# Binder substitutions against an acidobacterial DUF1203 protein

Target, a DUF1203 domain-containing protein from Acidobacteriota: MVPFFRVAGIPADLARQTRATLKSPQYGHPAHVETAAGYGPCRSCLATFAEGQEDRILFTYDPFAGVDPYPSPGPVFIHREDCPTWEAETFPPTLRSLPLTFEGYGDDRWIVARERVADGEVEAAIERLFAEPAVRYVHVRNTEAGCFIARVERVG

Starting design, a 66-residue minibinder: GFDFEEIFEVAKDIFDDEEEAIRFLRRVKNFPDYEELMEVLEENKDADEDELFDLVIHATFRGKNI

Here is the predicted structure of the unmutated complex.
Amino acid sequence: MVPFFRVAGIPADLARQTRATLKSPQYGHPAHVETAAGYGPCRSCLATFAEGQEDRILFTYDPFAGVDPYPSPGPVFIHREDCPTWEAETFPPTLRSLPLTFEGYGDDRWIVARERVADGEVEAAIERLFAEPAVRYVHVRNTEAGCFIARVERVG
Amino acid sequence: GFDFEEIFEVAKDIFDDEEEAIRFLRRVKNFPDYEELMEVLEENKDADEDELFDLVIHATFRGKNI
């Protein structure tokens, strides 16, 4: 039986609150609004930006919230305008061409395994990581900068 | 441009605690633009560590393709 996975962006309520307040949910400081300068993905809908044509919000987000009480925030972007939240048992198709590294974690924030994704083979990489019994969840991160993109959890 | 020792000297003035300055710089050391980091540090000497971290993240990642 092939294990199923679910991919999720940042929590929908957190994204909506950030758009409404324009403040970082982590520390309450003003978030930065800009016209998208590149296609690097929105962390809510997990789609790329239309460069030069839409606005995005840069803020800090702790991808280990709910796993580790000690904060470990990093940069994320979301669309300035409302967008759907990705949460599905399929990998977001627009992310396949991006330079992605998957990090597998146990019950905490310590990395158990790490794999740079080759040739858009995201499903095979997820299967290899979840084949390690110690891996409980996975982060999708940008390979070059290491920035958080999405969380992957085992389903089934 | 600036190197790590120059940024460390400015950070030591801000934090008053050498260990705190080192911990902060470890959180931001992989950011590529030391001139931008130095500007944030010098312009925000009264900011607390969390505000300074957000400001450094904004300065470093605004306009980036990530």

The binder's fourth helix lies across target Tyr27, His29, Leu58, Thr60 and Pro75. Its C-terminal tail continues toward target Tyr39, Arg43 and Phe77, so the site mixes nonpolar surface with hydrogen-bonding groups.

All structures and binding effects here are computed, and none is measured. Each mutant is made from the best design so far, called the working design, and compared with it.

## Mutant 1

Asp50Lys, Phe61Ile, Arg62Ser and Asn65Val replace binder residues that touch, respectively, target Tyr27, the Leu58/Pro75/Cys147 patch, His32 and Gly38/Tyr39. Together they are expected to lower affinity sharply. No reliable pose emerges. Losing both an aromatic ring and Asn65's hydrogen bond to the target backbone may contribute.

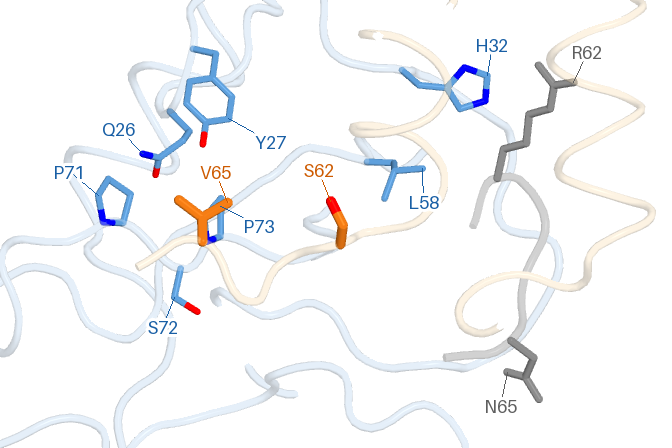
Asn65Val and Arg62Ser, overlaid on the earlier pose, with old side chains gray, new ones orange and target residues, including Tyr27, His32 and Leu58, blue. The close-ups each come from a single predicted structure, whose polar contacts are dashed; the description keeps to bonds found in a majority of the models.

## Mutant 2

Glu51Gln removes a charge beside target His29, and His58Trp enlarges a ring resting on target Ala31 and Leu58. In the working design, the pair unfavorably shifts predicted binding. The binder's placement becomes uncertain. Tryptophan may be too bulky here, though the lost charge could also matter.

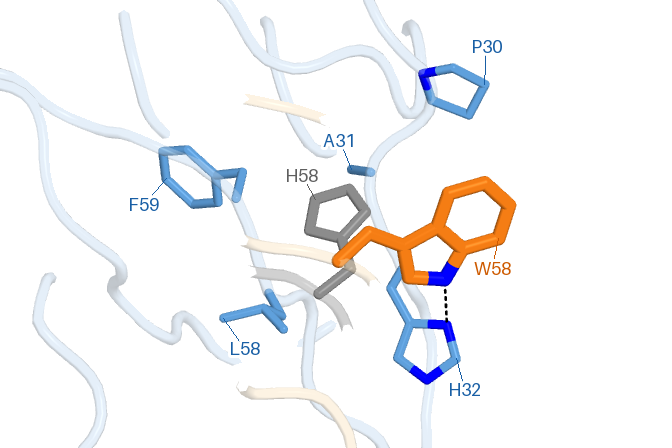
His58Trp with target Pro30, Ala31, Leu58 and Phe59.

## Mutant 3

Asp48Leu changes a loop residue with no lasting target contact, while Phe61Val shrinks the side chain covering target Leu58, Pro75 and Cys147. The combination is likely detrimental to binding. The model settles on no clear complex. Valine may be too short to span the phenyl ring's patch.

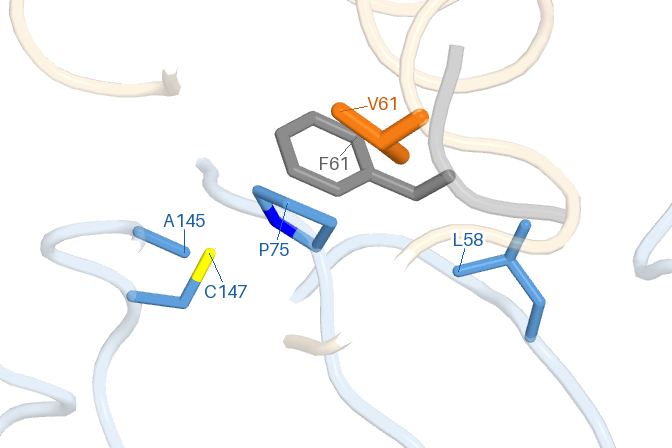
Phe61Val with target Leu58, Pro75 and Cys147.

## Mutant 4

Phe53Asn replaces a ring lying against target Pro73, and Arg62Ser shortens the side chain beside target His32. Predicted recognition is poorer than in the working design. No dependable pose is found; both small polar replacements plausibly bury less surface.

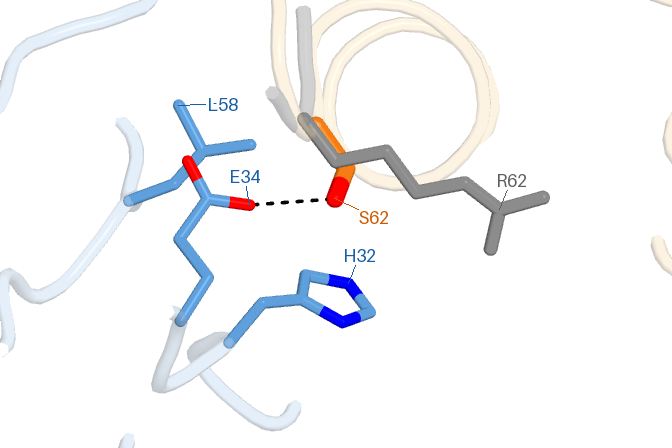
Arg62Ser with target His32, Glu34 and Leu58.

## Mutant 5

Asp54Glu lengthens an acid that hydrogen-bonds to target His29 and Thr60. Leu55Ile changes a residue with no regular contact, and Phe61His alters the ring on target Leu58, Pro75 and Cys147. The interface is predicted to become stronger, and this mutant becomes the working design.

Binder Glu54 keeps the bond to target Thr60 and reaches the backbone of target Tyr27 and His29. Ile55 now touches target His29, while His61 loses target Cys147. Glutamate's extra methylene may let it grip the loop better, although no substitution is tested alone.

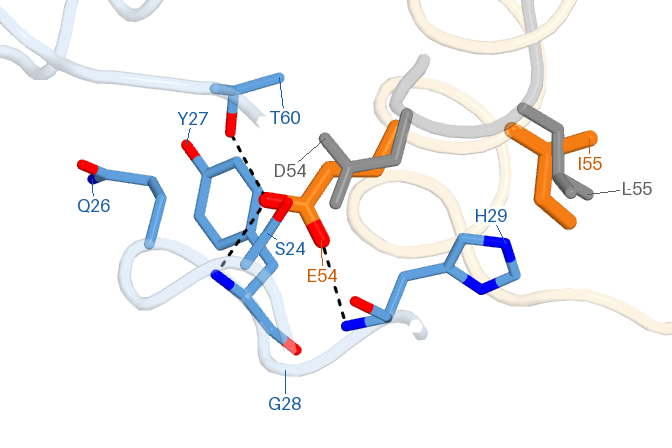
Asp54Glu and Leu55Ile with target Tyr27, His29 and Thr60.

## Mutant 6

Arg27Ala removes a hydrogen bond to target Tyr27, and Glu51Phe replaces a residue grazing target His29. Glu54Asp shortens the acid bonded to that loop, and Asn65Leu removes the amide bonded to target Tyr39. Affinity is expected to fall steeply. The pose is unresolved, perhaps because several polar anchors are disturbed at once.

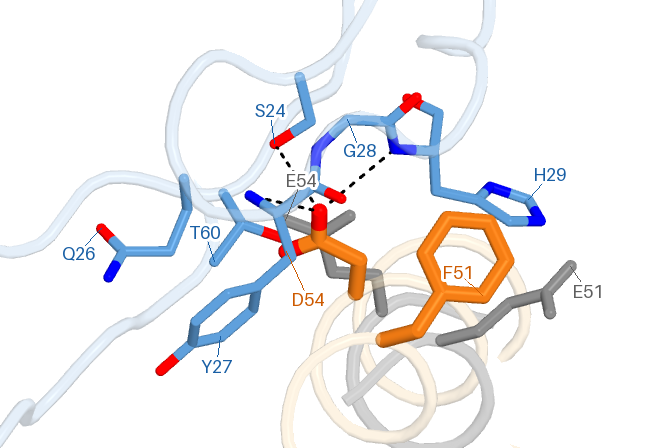
Glu54Asp and Glu51Phe with target Tyr27, His29 and Thr60.

## Mutant 7

Glu54Lys reverses the charge at the target's His29 loop. Lys64Glu, Asn65His and Ile66Glu rewrite the tail, which contacts target Arg56, Tyr39 and a largely nonpolar patch around Phe77. Predicted binding shifts very unfavorably, with no trustworthy pose. Lysine cannot accept hydrogen bonds as glutamate does, and a charged side chain probably suits the Phe77 patch poorly.

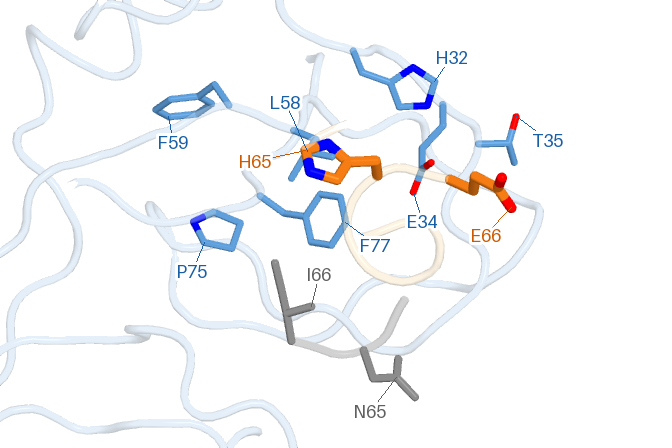
Ile66Glu and Asn65His, overlaid on the earlier pose, with target Leu58, Pro75 and Phe77.

## Mutant 8

Ile55Gln, Arg62Gln, Asn65Leu and Ile66Val change the residues against target His29, His32, Tyr39 and Phe77, respectively. The set is likely very detrimental to binding. The binder cannot be placed with confidence. Leucine has no side-chain hydrogen bond to offer, and valine may underfill the terminal patch.

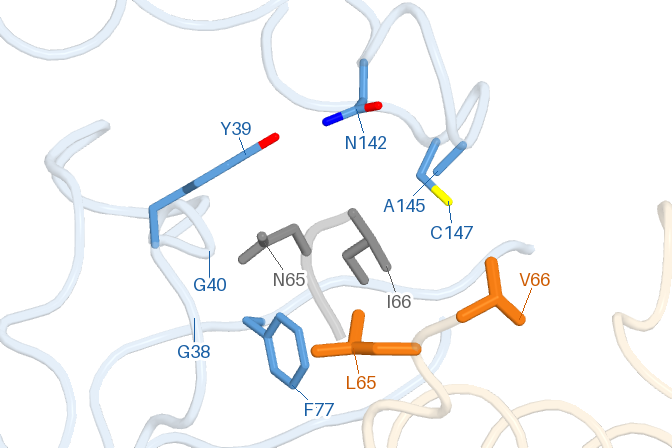
Ile66Val and Asn65Leu, overlaid on the earlier pose, with target Tyr39, Phe77 and Cys147.

## Mutant 9

Ile57Gln puts a polar group where the binder meets target Thr60 and Pro75. Lys64Ile and Asn65Ile replace residues bonded to target Arg56, through the binder's backbone, and to target Tyr39. Modelled recognition is much poorer, and no definite pose results. The swaps may mismatch polarity in both places, with an amide on a nonpolar patch and hydrocarbon along a hydrogen-bonded tail.

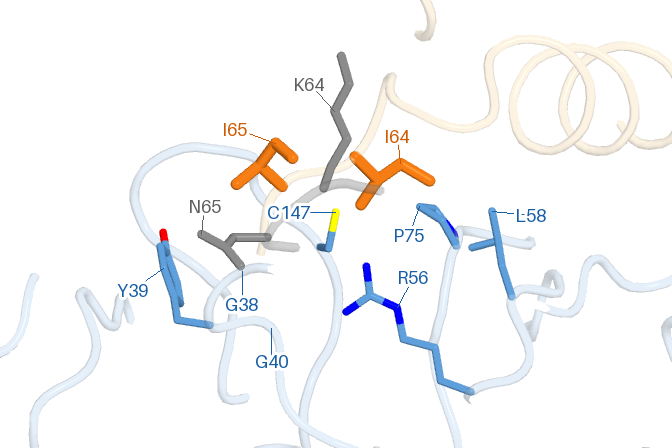
Asn65Ile and Lys64Ile with target Gly38, Tyr39 and Arg56.

## Mutant 10

Glu54Pro replaces the acid bonded to target Tyr27, His29 and Thr60. Arg62Lys and Asn65Gln are conservative changes beside target His32 and Tyr39. The interface is predicted to become far weaker. Its geometry is left uncertain. Proline removes the carboxylate and may kink the helix, so this says little about the milder substitutions.

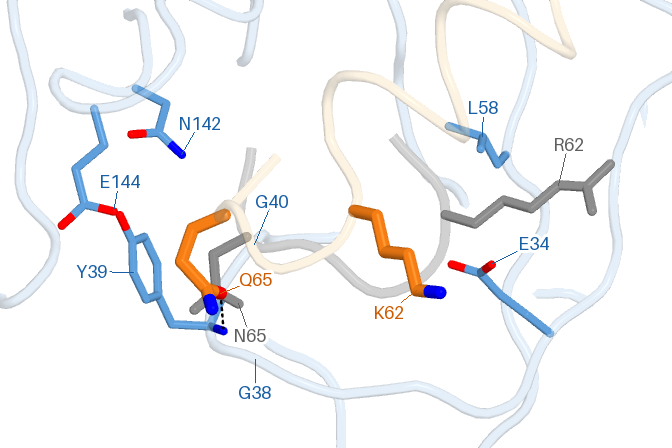
Asn65Gln and Arg62Lys with target Glu34, Tyr39 and Asn142.

## Mutant 11

Arg27Leu removes the hydrogen bond to target Tyr27. His58Leu replaces a ring that bonds to target Ser24 and the Pro30 backbone. The pair is expected to leave affinity roughly intact, and the working design stays.

Binder Leu27 makes no lasting contact, but the new leucine at 58 nestles against target His29, Leu58, Phe59 and Thr60. Added packing may offset the lost hydrogen bonds.

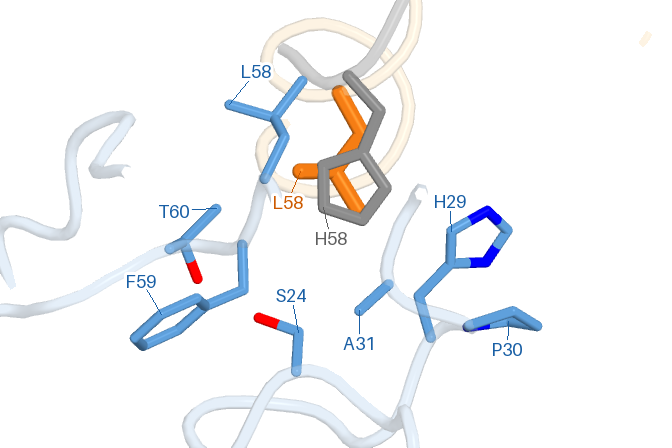
His58Leu with target His29, Leu58, Phe59 and Thr60.

## Mutant 12

Asp50Ser removes a charge beside target Tyr27, and Ile57Val trims the side chain on target Thr60 and Pro75. Predicted binding shifts very favorably, and both substitutions are carried forward.

Binder Ser50 adds a hydrogen bond to target His29, and Val57 adds contact with target Leu58. Elsewhere, binder Arg27 bonds to the target's Pro73 backbone and binder Phe31 reaches target Pro75. Smaller side chains may let the helix seat more closely, but their separate contributions are unknown.

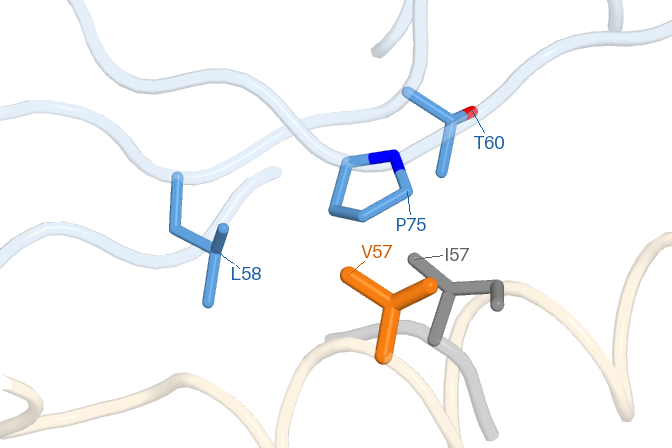
Ile57Val with target Leu58, Thr60 and Pro75.

## Mutant 13

Arg27Lys alters the donor to the target's Pro73 backbone. Ser50Asp and Glu51Asp change two residues bonded to target His29, and Lys64Asn changes one whose backbone bonds to target Arg56. These are likely strongly detrimental to binding. No convincing pose appears. Undoing Ser50 and shortening Arg27 may sacrifice recently gained bonds.

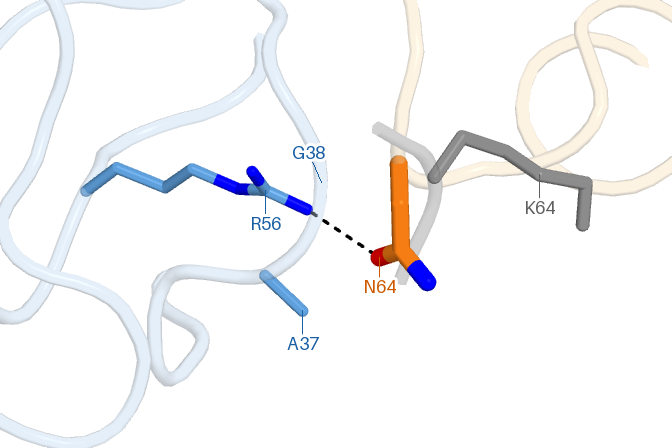
Lys64Asn with target Ala37, Gly38 and Arg56.

## Mutant 14

His61Phe restores the original ring over target Leu58 and Pro75, and Arg62Lys changes the base beside target His32. Predicted recognition is far poorer than in the working design.

Both new residues keep the same partners, so local contacts do not explain the drop. Farther away, binder Arg27, Phe31 and Phe53 lose contacts along target Pro73 to Pro75, suggesting altered seating.

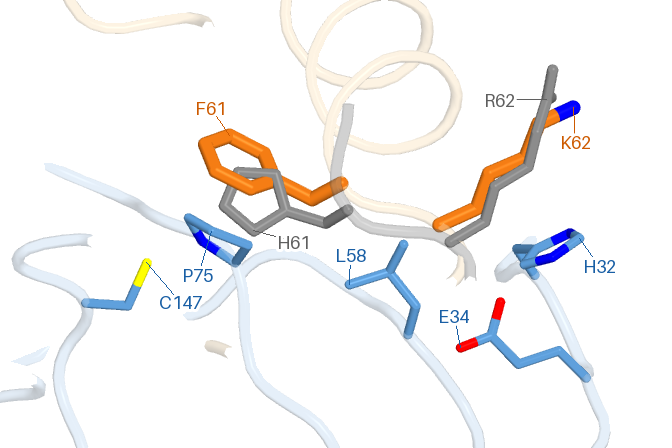
His61Phe and Arg62Lys with target His32, Leu58 and Pro75.

## Mutant 15

Phe31Ile replaces a ring touching target Pro75, Glu51Met changes a neighbor of target His29, and Glu54Arg replaces the acid bonded to target Ser24 and Thr60. The modelled interface becomes much weaker, with no secure placement. As with lysine earlier, a base at 54 probably cannot stand in for a hydrogen-bond acceptor.

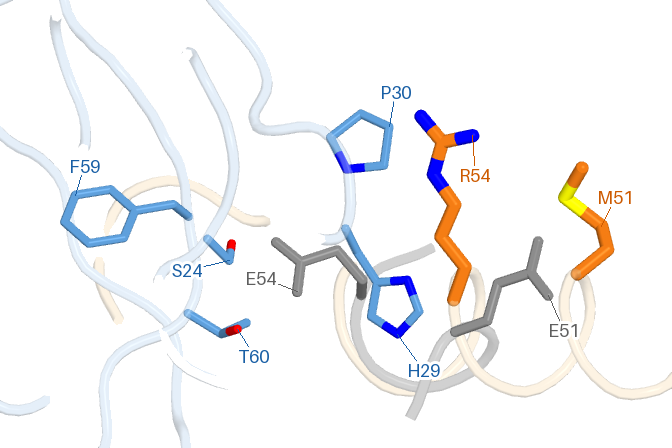
Glu54Arg and Glu51Met, overlaid on the earlier pose, with target Ser24, His29 and Thr60.

## Mutant 16

Asn30Leu changes a residue that only brushes target Glu144 and Ala145. Val57Met and His61Phe enlarge two side chains on target Leu58 and Pro75. Affinity is expected to drop substantially.

Binder Leu30 finds no regular partner, Met57 trades target Leu58 for Gly74, and Phe61 keeps the histidine's partners. Binder Arg27 and Phe31 again lose their hold on target Pro73 and Pro75. Extra bulk may disturb the close fit.

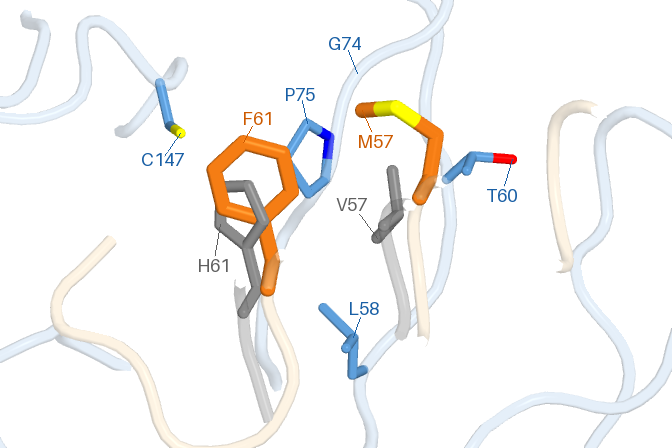
Val57Met and His61Phe with target Leu58, Gly74 and Pro75.

## Mutant 17

Leu25Val and Val40Ala shrink residues away from the interface. Ser50Lys replaces the hydroxyl bonded to target His29, and Phe53Met replaces a ring on target Thr60, Pro73 and Gly74. Predicted binding shifts markedly for the worse.

Binder Lys50 touches target Tyr27, Tyr70 and Pro71 but makes no bond to His29, and Met53 retains only target Pro73. Lost packing may be responsible, and the two remote changes could also loosen the binder's fold.

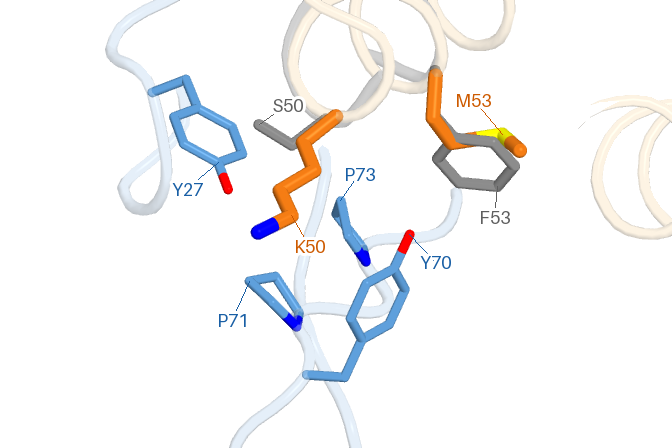
Ser50Lys and Phe53Met, with the old binder overlaid on the new pose, beside target Tyr27, Tyr70 and Pro73.

## Mutant 18

Phe15Gln changes a first-helix residue with no steady target contact. Ser50Lys, His61Phe and Arg62Lys alter contacts with target Tyr27/His29, Leu58/Pro75 and His32, respectively. The set is likely beneficial for binding and becomes the working design.

The binder shifts position. Its Gln15 backbone bonds to target Arg109, its Ile14 meets target Tyr27 and Pro73, and its Asp16 meets target Tyr70. Phe61 regains target Cys147, while Lys50 touches target Tyr27 and Lys62 stays on target His32.

His61Phe and Arg62Lys fared badly as a pair in mutant 14, so the reversal depends on adding Phe15Gln, Ser50Lys or both. A broader footprint involving the first helix is a plausible reason.

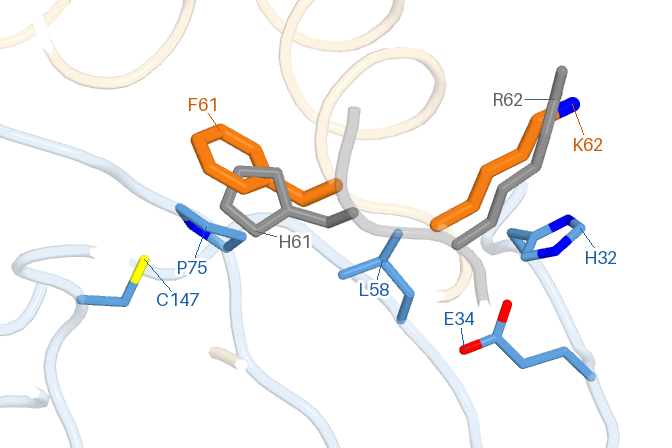
His61Phe and Arg62Lys with target His32, Leu58, Pro75 and Cys147.

## Mutant 19

Lys50Arg changes the base on target Tyr27. His58Ile replaces a ring that now hydrogen-bonds to target Thr60 and the Pro30 backbone. Predicted recognition is much poorer than in the working design.

Binder Arg50 still touches target Tyr27. Ile58 contacts target Leu58 and Phe59 without hydrogen bonds, and binder Ile14 and Gln15 lose their contacts. Leucine was tolerated at 58 earlier, so isoleucine's branching or the new pose may matter, and Arg50 may share the cost.

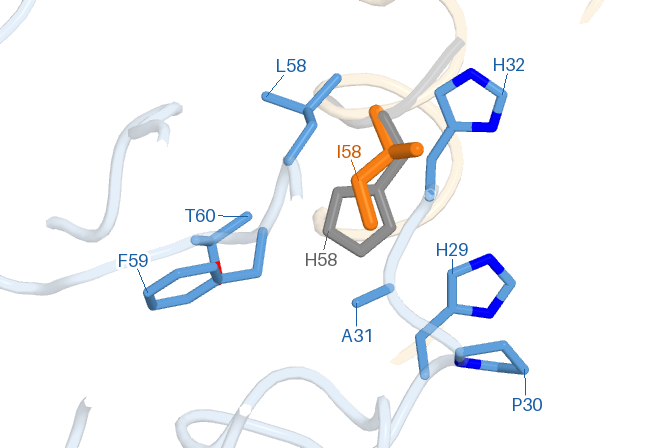
His58Ile with target Pro30, Leu58, Phe59 and Thr60.

## What the predictions favor

Mutant 18 is the best design overall, with a confidently modelled interface and predicted binding far better than the start. It carries Phe15Gln, Asp50Lys, Asp54Glu, Leu55Ile, Ile57Val and Arg62Lys.

Final design: GFDFEEIFEVAKDIQDDEEEAIRFLRRVKNFPDYEELMEVLEENKDADEKELFEIVVHATFKGKNI

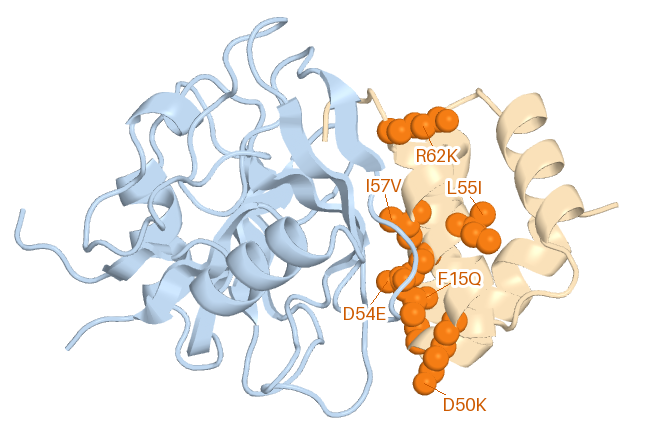
The whole final complex, with the target pale blue, the binder pale orange and side chains that differ from the start as orange spheres.

The predictions favor a fourth helix that pairs polar anchors with compact packing, though every substitution was judged in combination. Glutamate at binder position 54 bonds to target Ser24 and the backbone from Tyr27 to His29, a loop also touched by binder Glu51 and Ile55. Histidine at 58 bonds to target Pro30 and Thr60, with leucine tolerated in an earlier pose.

Around target Pro73 and Pro75, the models prefer phenylalanine at binder position 53, a small nonpolar residue at 57 and an aromatic ring at 61. The choices at 50, 61 and 62 appear to depend on the rest of the binder, including whether its first helix reaches the target.

In the tail, binder Asn65 bonds to the target's Tyr39 backbone and binder Ile66 covers the Phe77 patch. Every mutant that changes either is predicted to bind far worse. The predictions also discourage a base or proline at 54, tryptophan or isoleucine at 58, long side chains at 57 and branched aliphatic residues at 61.